# Mutating a nanobody against a STAS-like domain

The target was a STAS-like domain-containing protein from Bacillota, possibly represented here by a single domain.

Target sequence: MNNSNSIKLVFDKTITRLAGYPYGEEIYEKQVKDHIDIQKPCTIYFPKNIESIASSFVQGFFSQIIDIIGFQGIEDNISIVSSSEELSEEILKMLI

The site comprised the target's helical residues Tyr21, Pro22, Glu25, Ser55, Ser56, Gln59, Ser63, Ile66, Asp67 and Phe71, and its loop residues Arg17, Ala19, Gly20, Ala54 and Ile96. The binder was a 122-residue nanobody.

Starting design and first lead: QVQLVESGGGVVQAGGSLRLSCAASGSTDGIFLSAWYRQAPGNVRRLVAAIVAKSGTTNYEDSVRGRFTISRDNAENTVSLQMNSLKPEDTAIYYCNVKYDDPARGDEGESWGQGTQVTVSS

In silico complex, binder last:
Amino acid sequence: MNNSNSIKLVFDKTITRLAGYPYGEEIYEKQVKDHIDIQKPCTIYFPKNIESIASSFVQGFFSQIIDIIGFQGIEDNISIVSSSEELSEEILKMLI
Amino acid sequence: QVQLVESGGGVVQAGGSLRLSCAASGSTDGIFLSAWYRQAPGNVRRLVAAIVAKSGTTNYEDSVRGRFTISRDNAENTVSLQMNSLKPEDTAIYYCNVKYDDPARGDEGESWGQGTQVTVSS
Repeated sequence: MNNSNSIKLVFDKTITRLAGYPYGEEIYEKQVKDHIDIQKPCTIYFPKNIESIASSFVQGFFSQIIDIIGFQGIEDNISIVSSSEELSEEILKMLI
Repeated sequence: QVQLVESGGGVVQAGGSLRLSCAASGSTDGIFLSAWYRQAPGNVRRLVAAIVAKSGTTNYEDSVRGRFTISRDNAENTVSLQMNSLKPEDTAIYYCNVKYDDPARGDEGESWGQGTQVTVSS
């Protein structure tokens, strides 16, 4: 991926809310882990049908990322794009 | 479903140390994040430190980094905050917080302790 270090997450189109720590871990493992370089600036896209996300999902999804680059590394490298700017900001705030 | 009890607060001279403890009971298996917050008079409650239950990775407010240490004992379901080199500006009510998966509600839960006072005199 020449000028993009990004991944678009895929979910069943009928799903509108993401919740659950193990589910967050699974999505990271299956869709992100080997597909982008989190030690460089990168973007993670949540599809438009996702309207809300629980902090349990966020914590599970980011758990291995936190282990590798820490909370500061997430602030420095990870951009979130989702159905709205408001949701994108909420996702990052849910880490704490 | 998760109840929290803090202990260890008190009055201490500047430069001294205190250790806060937070015991969790109830449905504790789902806890994924534990934290300490504090609230000084006239201020909002602010994060002091957090620890991820699975990995043990920690996060600290800048003003306490290097002085405070958060730790978690999974076997006893306790989280502790070791506070060294205390300053008068650390004076606050300290609150334990946990976030957990709540399968019965199909979502997540959050619990707070009632708070423990820490007063640092100059």

Numbering ran sequentially along each chain, without an antibody scheme, and every mutation was in the binder. All structures and binding outcomes here were computed, and none came from an assay.

## Round 1: p.Gly106Asn

The predicted effect of p.Gly106Asn was negative. Gly106, in CDR3, had no stable target contact, and the variant could not be placed reliably, leaving the decline unexplained.

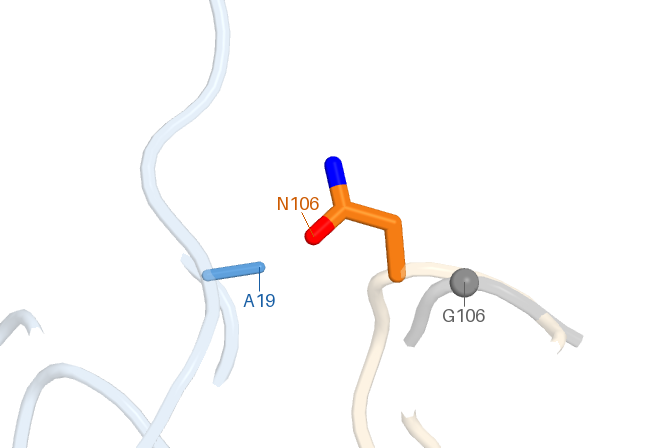
The p.Gly106Asn site with target Ala19, showing the old side chain in gray, the new in orange and target residues in blue. Dashes in these pictures mark polar contacts in a single prediction; the description keeps to bonds found in a majority of the models.

## Round 2: p.Ser55Asn

With p.Ser55Asn, predicted affinity was lower. The binder's Ser55, in CDR2, had hydrogen-bonded to target Asp67. Asparagine can also donate such a bond, but the binding pose was too uncertain to show whether it did.

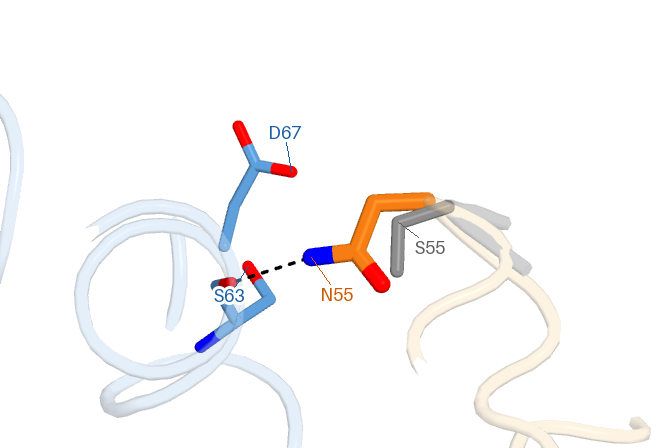
Close-up of p.Ser55Asn with target Ser63 and Asp67.

## Round 3: p.Phe32Gly

The p.Phe32Gly mutation was expected to hurt. Phe32, in CDR1, had nestled against target Tyr21, Ser55, Ser56 and Gln59. No dependable pose emerged with glycine, which probably left the ring's space empty.

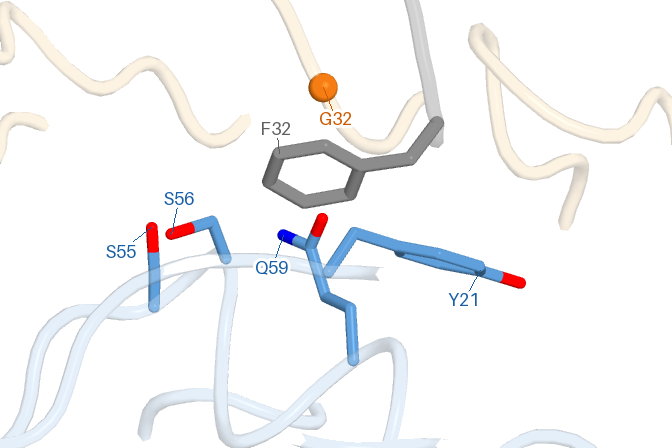
Close-up of p.Phe32Gly with target Tyr21, Ser55, Ser56 and Gln59.

## Round 4: p.Asp107Gln

The p.Asp107Gln variant was predicted to bind more weakly. Asp107, in CDR3, had formed a salt bridge with target Arg17. The new pose was unresolved, but neutral glutamine presumably could not replace that charge pairing.

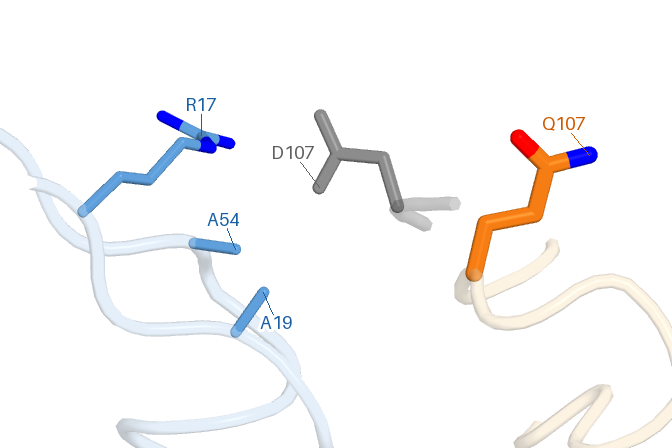
Close-up of p.Asp107Gln with target Arg17, Ala19 and Ala54.

## Round 5: p.Leu33Tyr/p.Glu108Phe

Together, p.Leu33Tyr/p.Glu108Phe were predicted to be harmful. Leu33, in CDR1, had rested against target Ile96, while Glu108, in CDR3, had hydrogen-bonded to the backbone of target Ser55 and Ser56 and the Ser55 side chain. Phenylalanine's ring cannot reproduce those bonds, and tyrosine may have crowded Ile96. With paired mutations and an uncertain pose, neither could be singled out.

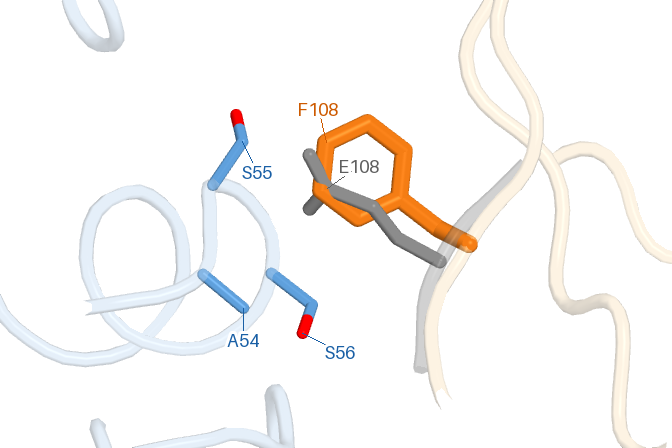
Close-up of p.Glu108Phe with target Ala54, Ser55 and Ser56.

## Round 6: p.Thr57Leu

The p.Thr57Leu mutation was predicted to be harmless, without improving on the current lead. Thr57, in CDR2, had touched target Ile66 and hydrogen-bonded to Asp67; leucine kept only the Ile66 contact. Binder Asp101 also lost its bond to target Ser56. Extra nonpolar surface may have offset these losses. The starting design remained the lead.

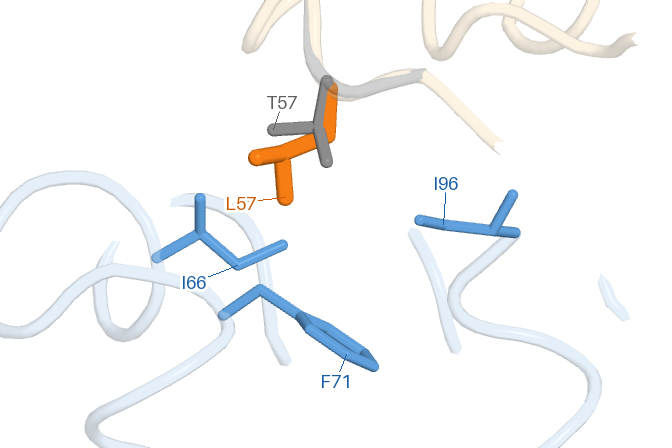
Close-up of p.Thr57Leu with target Ile66, Phe71 and Ile96, the old binder superimposed on the new pose.

## Round 7: p.Asp107Gly

Predicted affinity fell with p.Asp107Gly. Glycine offered nothing to replace the salt bridge to target Arg17, and no trustworthy pose was found. Alongside round 4, this suggested that the negative charge mattered.

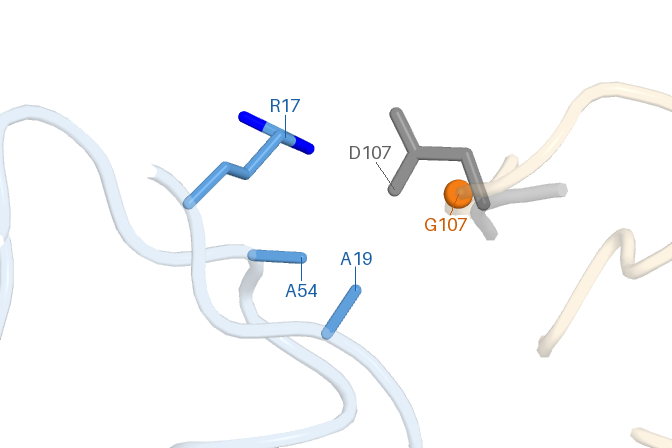
Close-up of p.Asp107Gly with target Arg17, Ala19 and Ala54.

## Round 8: p.Val52Ala

The predicted effect of p.Val52Ala was positive. Val52, in CDR2, had leaned on target Phe71, whereas alanine only grazed Ile96. Binder Lys54 gained contact with target Tyr21, binder Thr57 with Ile96, and binder Glu108 a further hydrogen bond to Ser56. Meanwhile, binder Asn59 left Phe71 and Asp101 lost its Ser56 bond. The smaller side chain may have let the loops settle more snugly. This variant became the current lead.

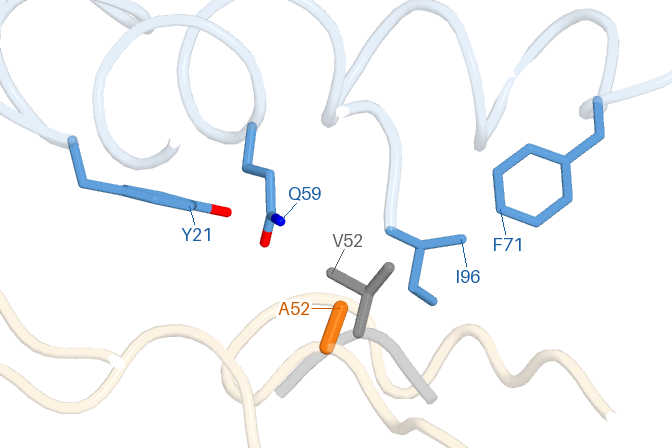
Close-up of p.Val52Ala with target Tyr21, Gln59, Phe71 and Ile96.

## Round 9: p.Phe32His/p.Asp101Ser

The p.Phe32His/p.Asp101Ser variant was predicted to bind much more weakly. Phe32 had lain against target Tyr21, Ser55, Ser56 and Gln59, and Asp101, in CDR3, had hydrogen-bonded to the Tyr21 backbone. The variant lacked a credible pose. Histidine's smaller, more polar ring, serine's shorter reach, or both could have been responsible.

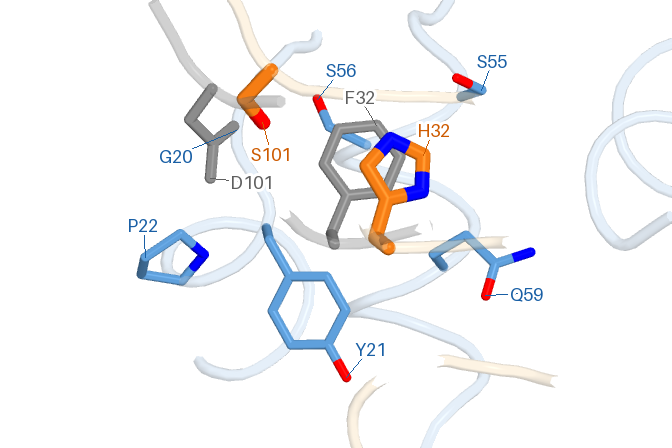
Close-up of p.Phe32His/p.Asp101Ser with target Gly20, Tyr21, Pro22, Ser55, Ser56 and Gln59.

## Round 10: p.Ala50Leu/p.Thr57Ile

The CDR2 pair p.Ala50Leu/p.Thr57Ile was expected to hurt. Leu50 pressed against target Ile96, which alanine had only brushed, while Ile57 met Ile66 instead of threonine's partners, Phe71 and Ile96. Binder Asn59 lost contact with Ile96, although Asp101 regained its bond to target Ser56. The combined bulk may have displaced CDR2.

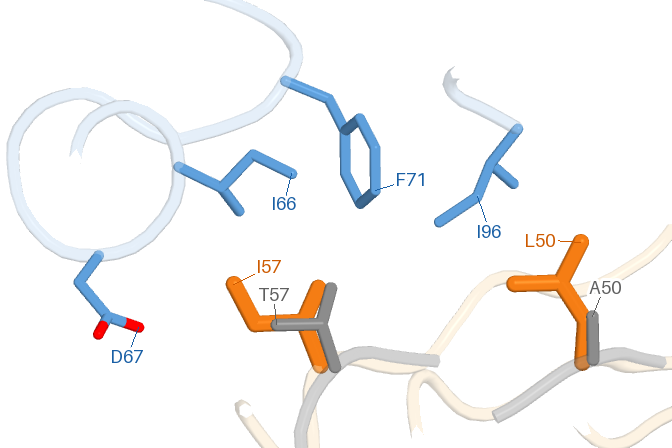
Close-up of p.Ala50Leu/p.Thr57Ile with target Ile66, Asp67, Phe71 and Ile96.

## Round 11: p.Ser55Asn

On the Ala52 lead, p.Ser55Asn was expected to help. The binder's Ser55 now made only marginal contact with target Asp67, and the longer asparagine formed a hydrogen bond to it. This mutation had been predicted to hurt in round 2, when the only difference was Val52, so the alanine apparently created a geometry that suited asparagine. The current lead now carried both mutations.

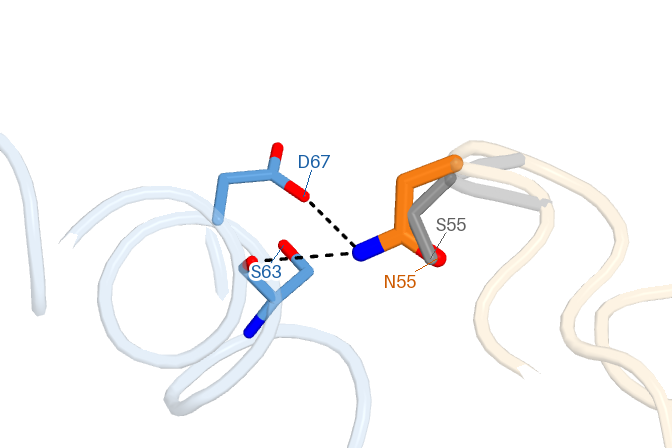
Close-up of p.Ser55Asn with target Ser63 and Asp67.

## Round 12: p.Gly106Asn/p.Glu108Asp

With p.Gly106Asn/p.Glu108Asp, the nanobody was predicted to bind more tightly. Gly106 had skimmed target Ala19, whereas Asn106 made a backbone hydrogen bond to Arg17. Asp108 retained glutamate's bonds to the backbone and side chains of target Ser55 and Ser56, but sat against Ser56 rather than Ala54. A shorter acid may have drawn CDR3 closer. Neither mutation could take sole credit, particularly as p.Gly106Asn alone had been unfavorable on the starting design. Both were carried forward.

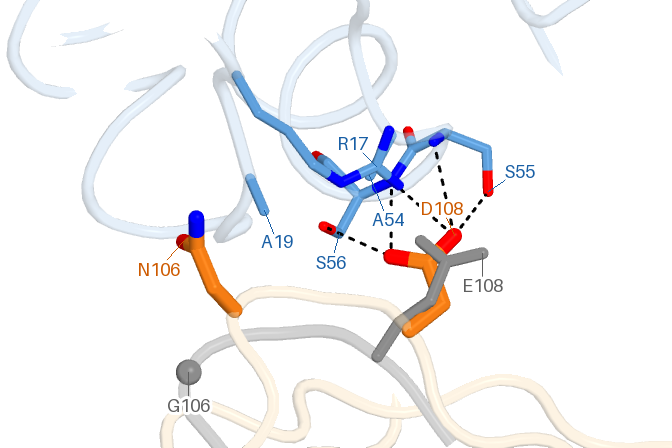
Close-up of p.Gly106Asn/p.Glu108Asp with target Arg17, Ala19, Ala54, Ser55 and Ser56.

## Round 13: p.Phe32Leu/p.Leu33Ile

The predicted effect of p.Phe32Leu/p.Leu33Ile was strongly negative. Phe32 had covered the target patch around Tyr21, and Leu33 had contacted Ile96, but the variant's placement was unreliable. Both replacements were hydrophobic, suggesting that shape mattered too: leucine lacks a flat ring, and isoleucine branches nearer the backbone. Their effects could not be separated.

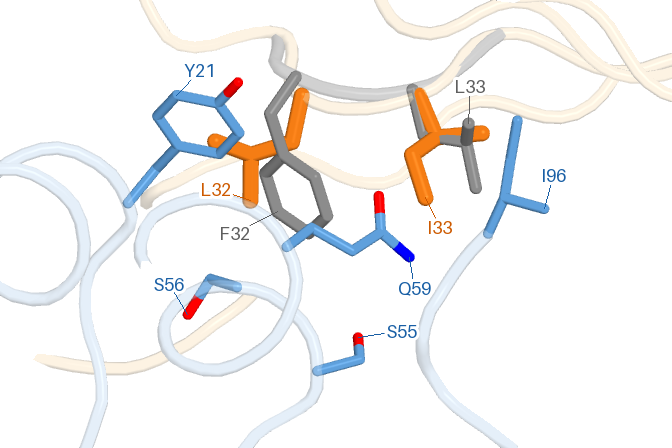
Close-up of p.Phe32Leu/p.Leu33Ile with target Tyr21, Ser55, Ser56, Gln59 and Ile96, the variant superimposed on the earlier design's pose.

## Round 14: p.Asp101Gln

Predicted affinity was far lower with p.Asp101Gln. Asp101 had lain against target Tyr21 and hydrogen-bonded to its backbone; glutamine yielded no convincing pose. A short carboxylate may fit this backbone particularly well, which would also be consistent with round 9.

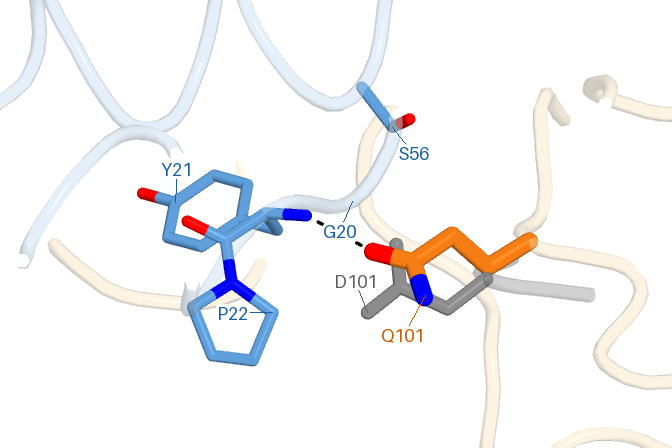
Close-up of p.Asp101Gln with target Gly20, Tyr21, Pro22 and Ser56.

## Round 15: p.Thr58Ile

The predicted effect of p.Thr58Ile was essentially neutral. Both side chains at this CDR2 position only brushed target Phe71 and Ile96, so the added hydrophobicity probably had little to act on. Binder Asp101 lost its packing against target Tyr21. The mutation was not kept.

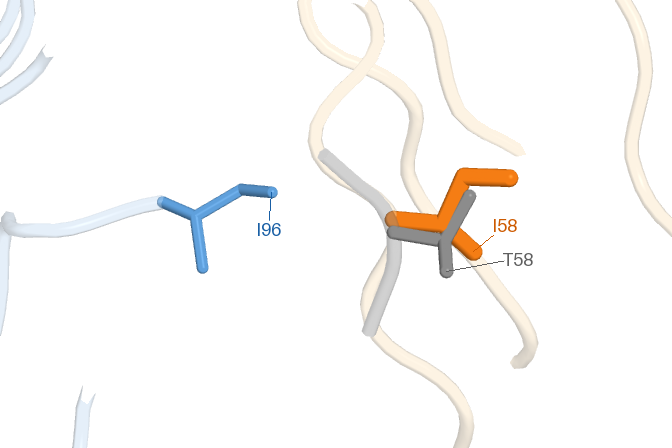
Close-up of p.Thr58Ile with target Ile96.

## Round 16: p.Asp108Ser

The p.Asp108Ser mutation was predicted to be very harmful. Serine kept the hydrogen bonds to target Ser55 and Ser56 but lost the packing against Ser56. Binder Thr57 even gained contact with Ile66, Asn59 with Phe71, and Asp101 a bond to Ser56. These contacts did not explain so large a drop; possibly a neutral hydroxyl bonded more weakly than a carboxylate.

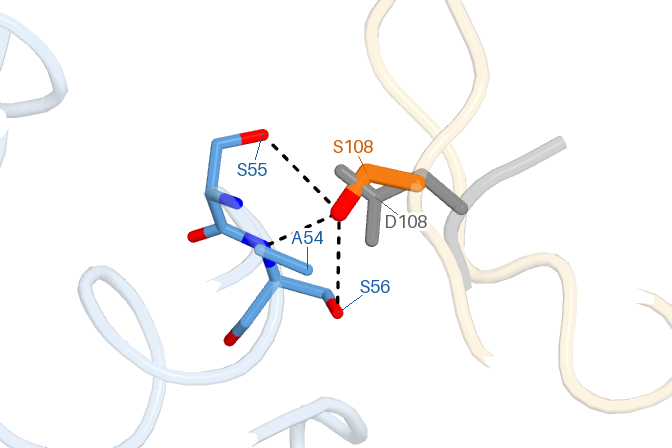
Close-up of p.Asp108Ser with target Ala54, Ser55 and Ser56.

## The final design

The best design came from round 12 and carried p.Val52Ala/p.Ser55Asn/p.Gly106Asn/p.Glu108Asp. It was predicted to bind far more tightly than the starting nanobody, with moderate confidence in the modelled interface.

Final sequence: QVQLVESGGGVVQAGGSLRLSCAASGSTDGIFLSAWYRQAPGNVRRLVAAIAAKNGTTNYEDSVRGRFTISRDNAENTVSLQMNSLKPEDTAIYYCNVKYDDPARNDDGESWGQGTQVTVSS

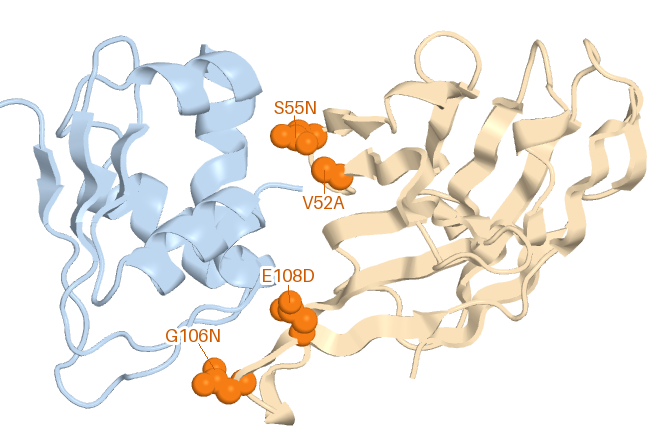
The final complex, with the target in pale blue, the binder in pale orange and side chains that differed from the start as orange spheres.

## What this target wants from a binder

The predictions favored the aromatic binder Phe32 against target Tyr21, Ser55, Ser56 and Gln59, with Leu33 beside target Ile96, although position 33 was never changed alone. In CDR3 they favored acids: Asp101 at the target's Tyr21 backbone, Asp107 opposite Arg17, and Asp108 or its glutamate predecessor at Ser55 and Ser56. Asn106 was favored only in the later design, alongside Asp108.

In CDR2, they favored a small Ala52 and, with it in place, Asn55 bonding to target Asp67 and the Ser63 backbone. Binder Lys54, never mutated, paired with target Glu25, while binder Thr57 and Asn59 lay against Ile96.

The predictions argued against removing the phenylalanine ring, neutralizing any of those CDR3 acids, or enlarging binder positions 50 and 57 together. Extra hydrophobicity at 57 or 58 alone brought no predicted gain.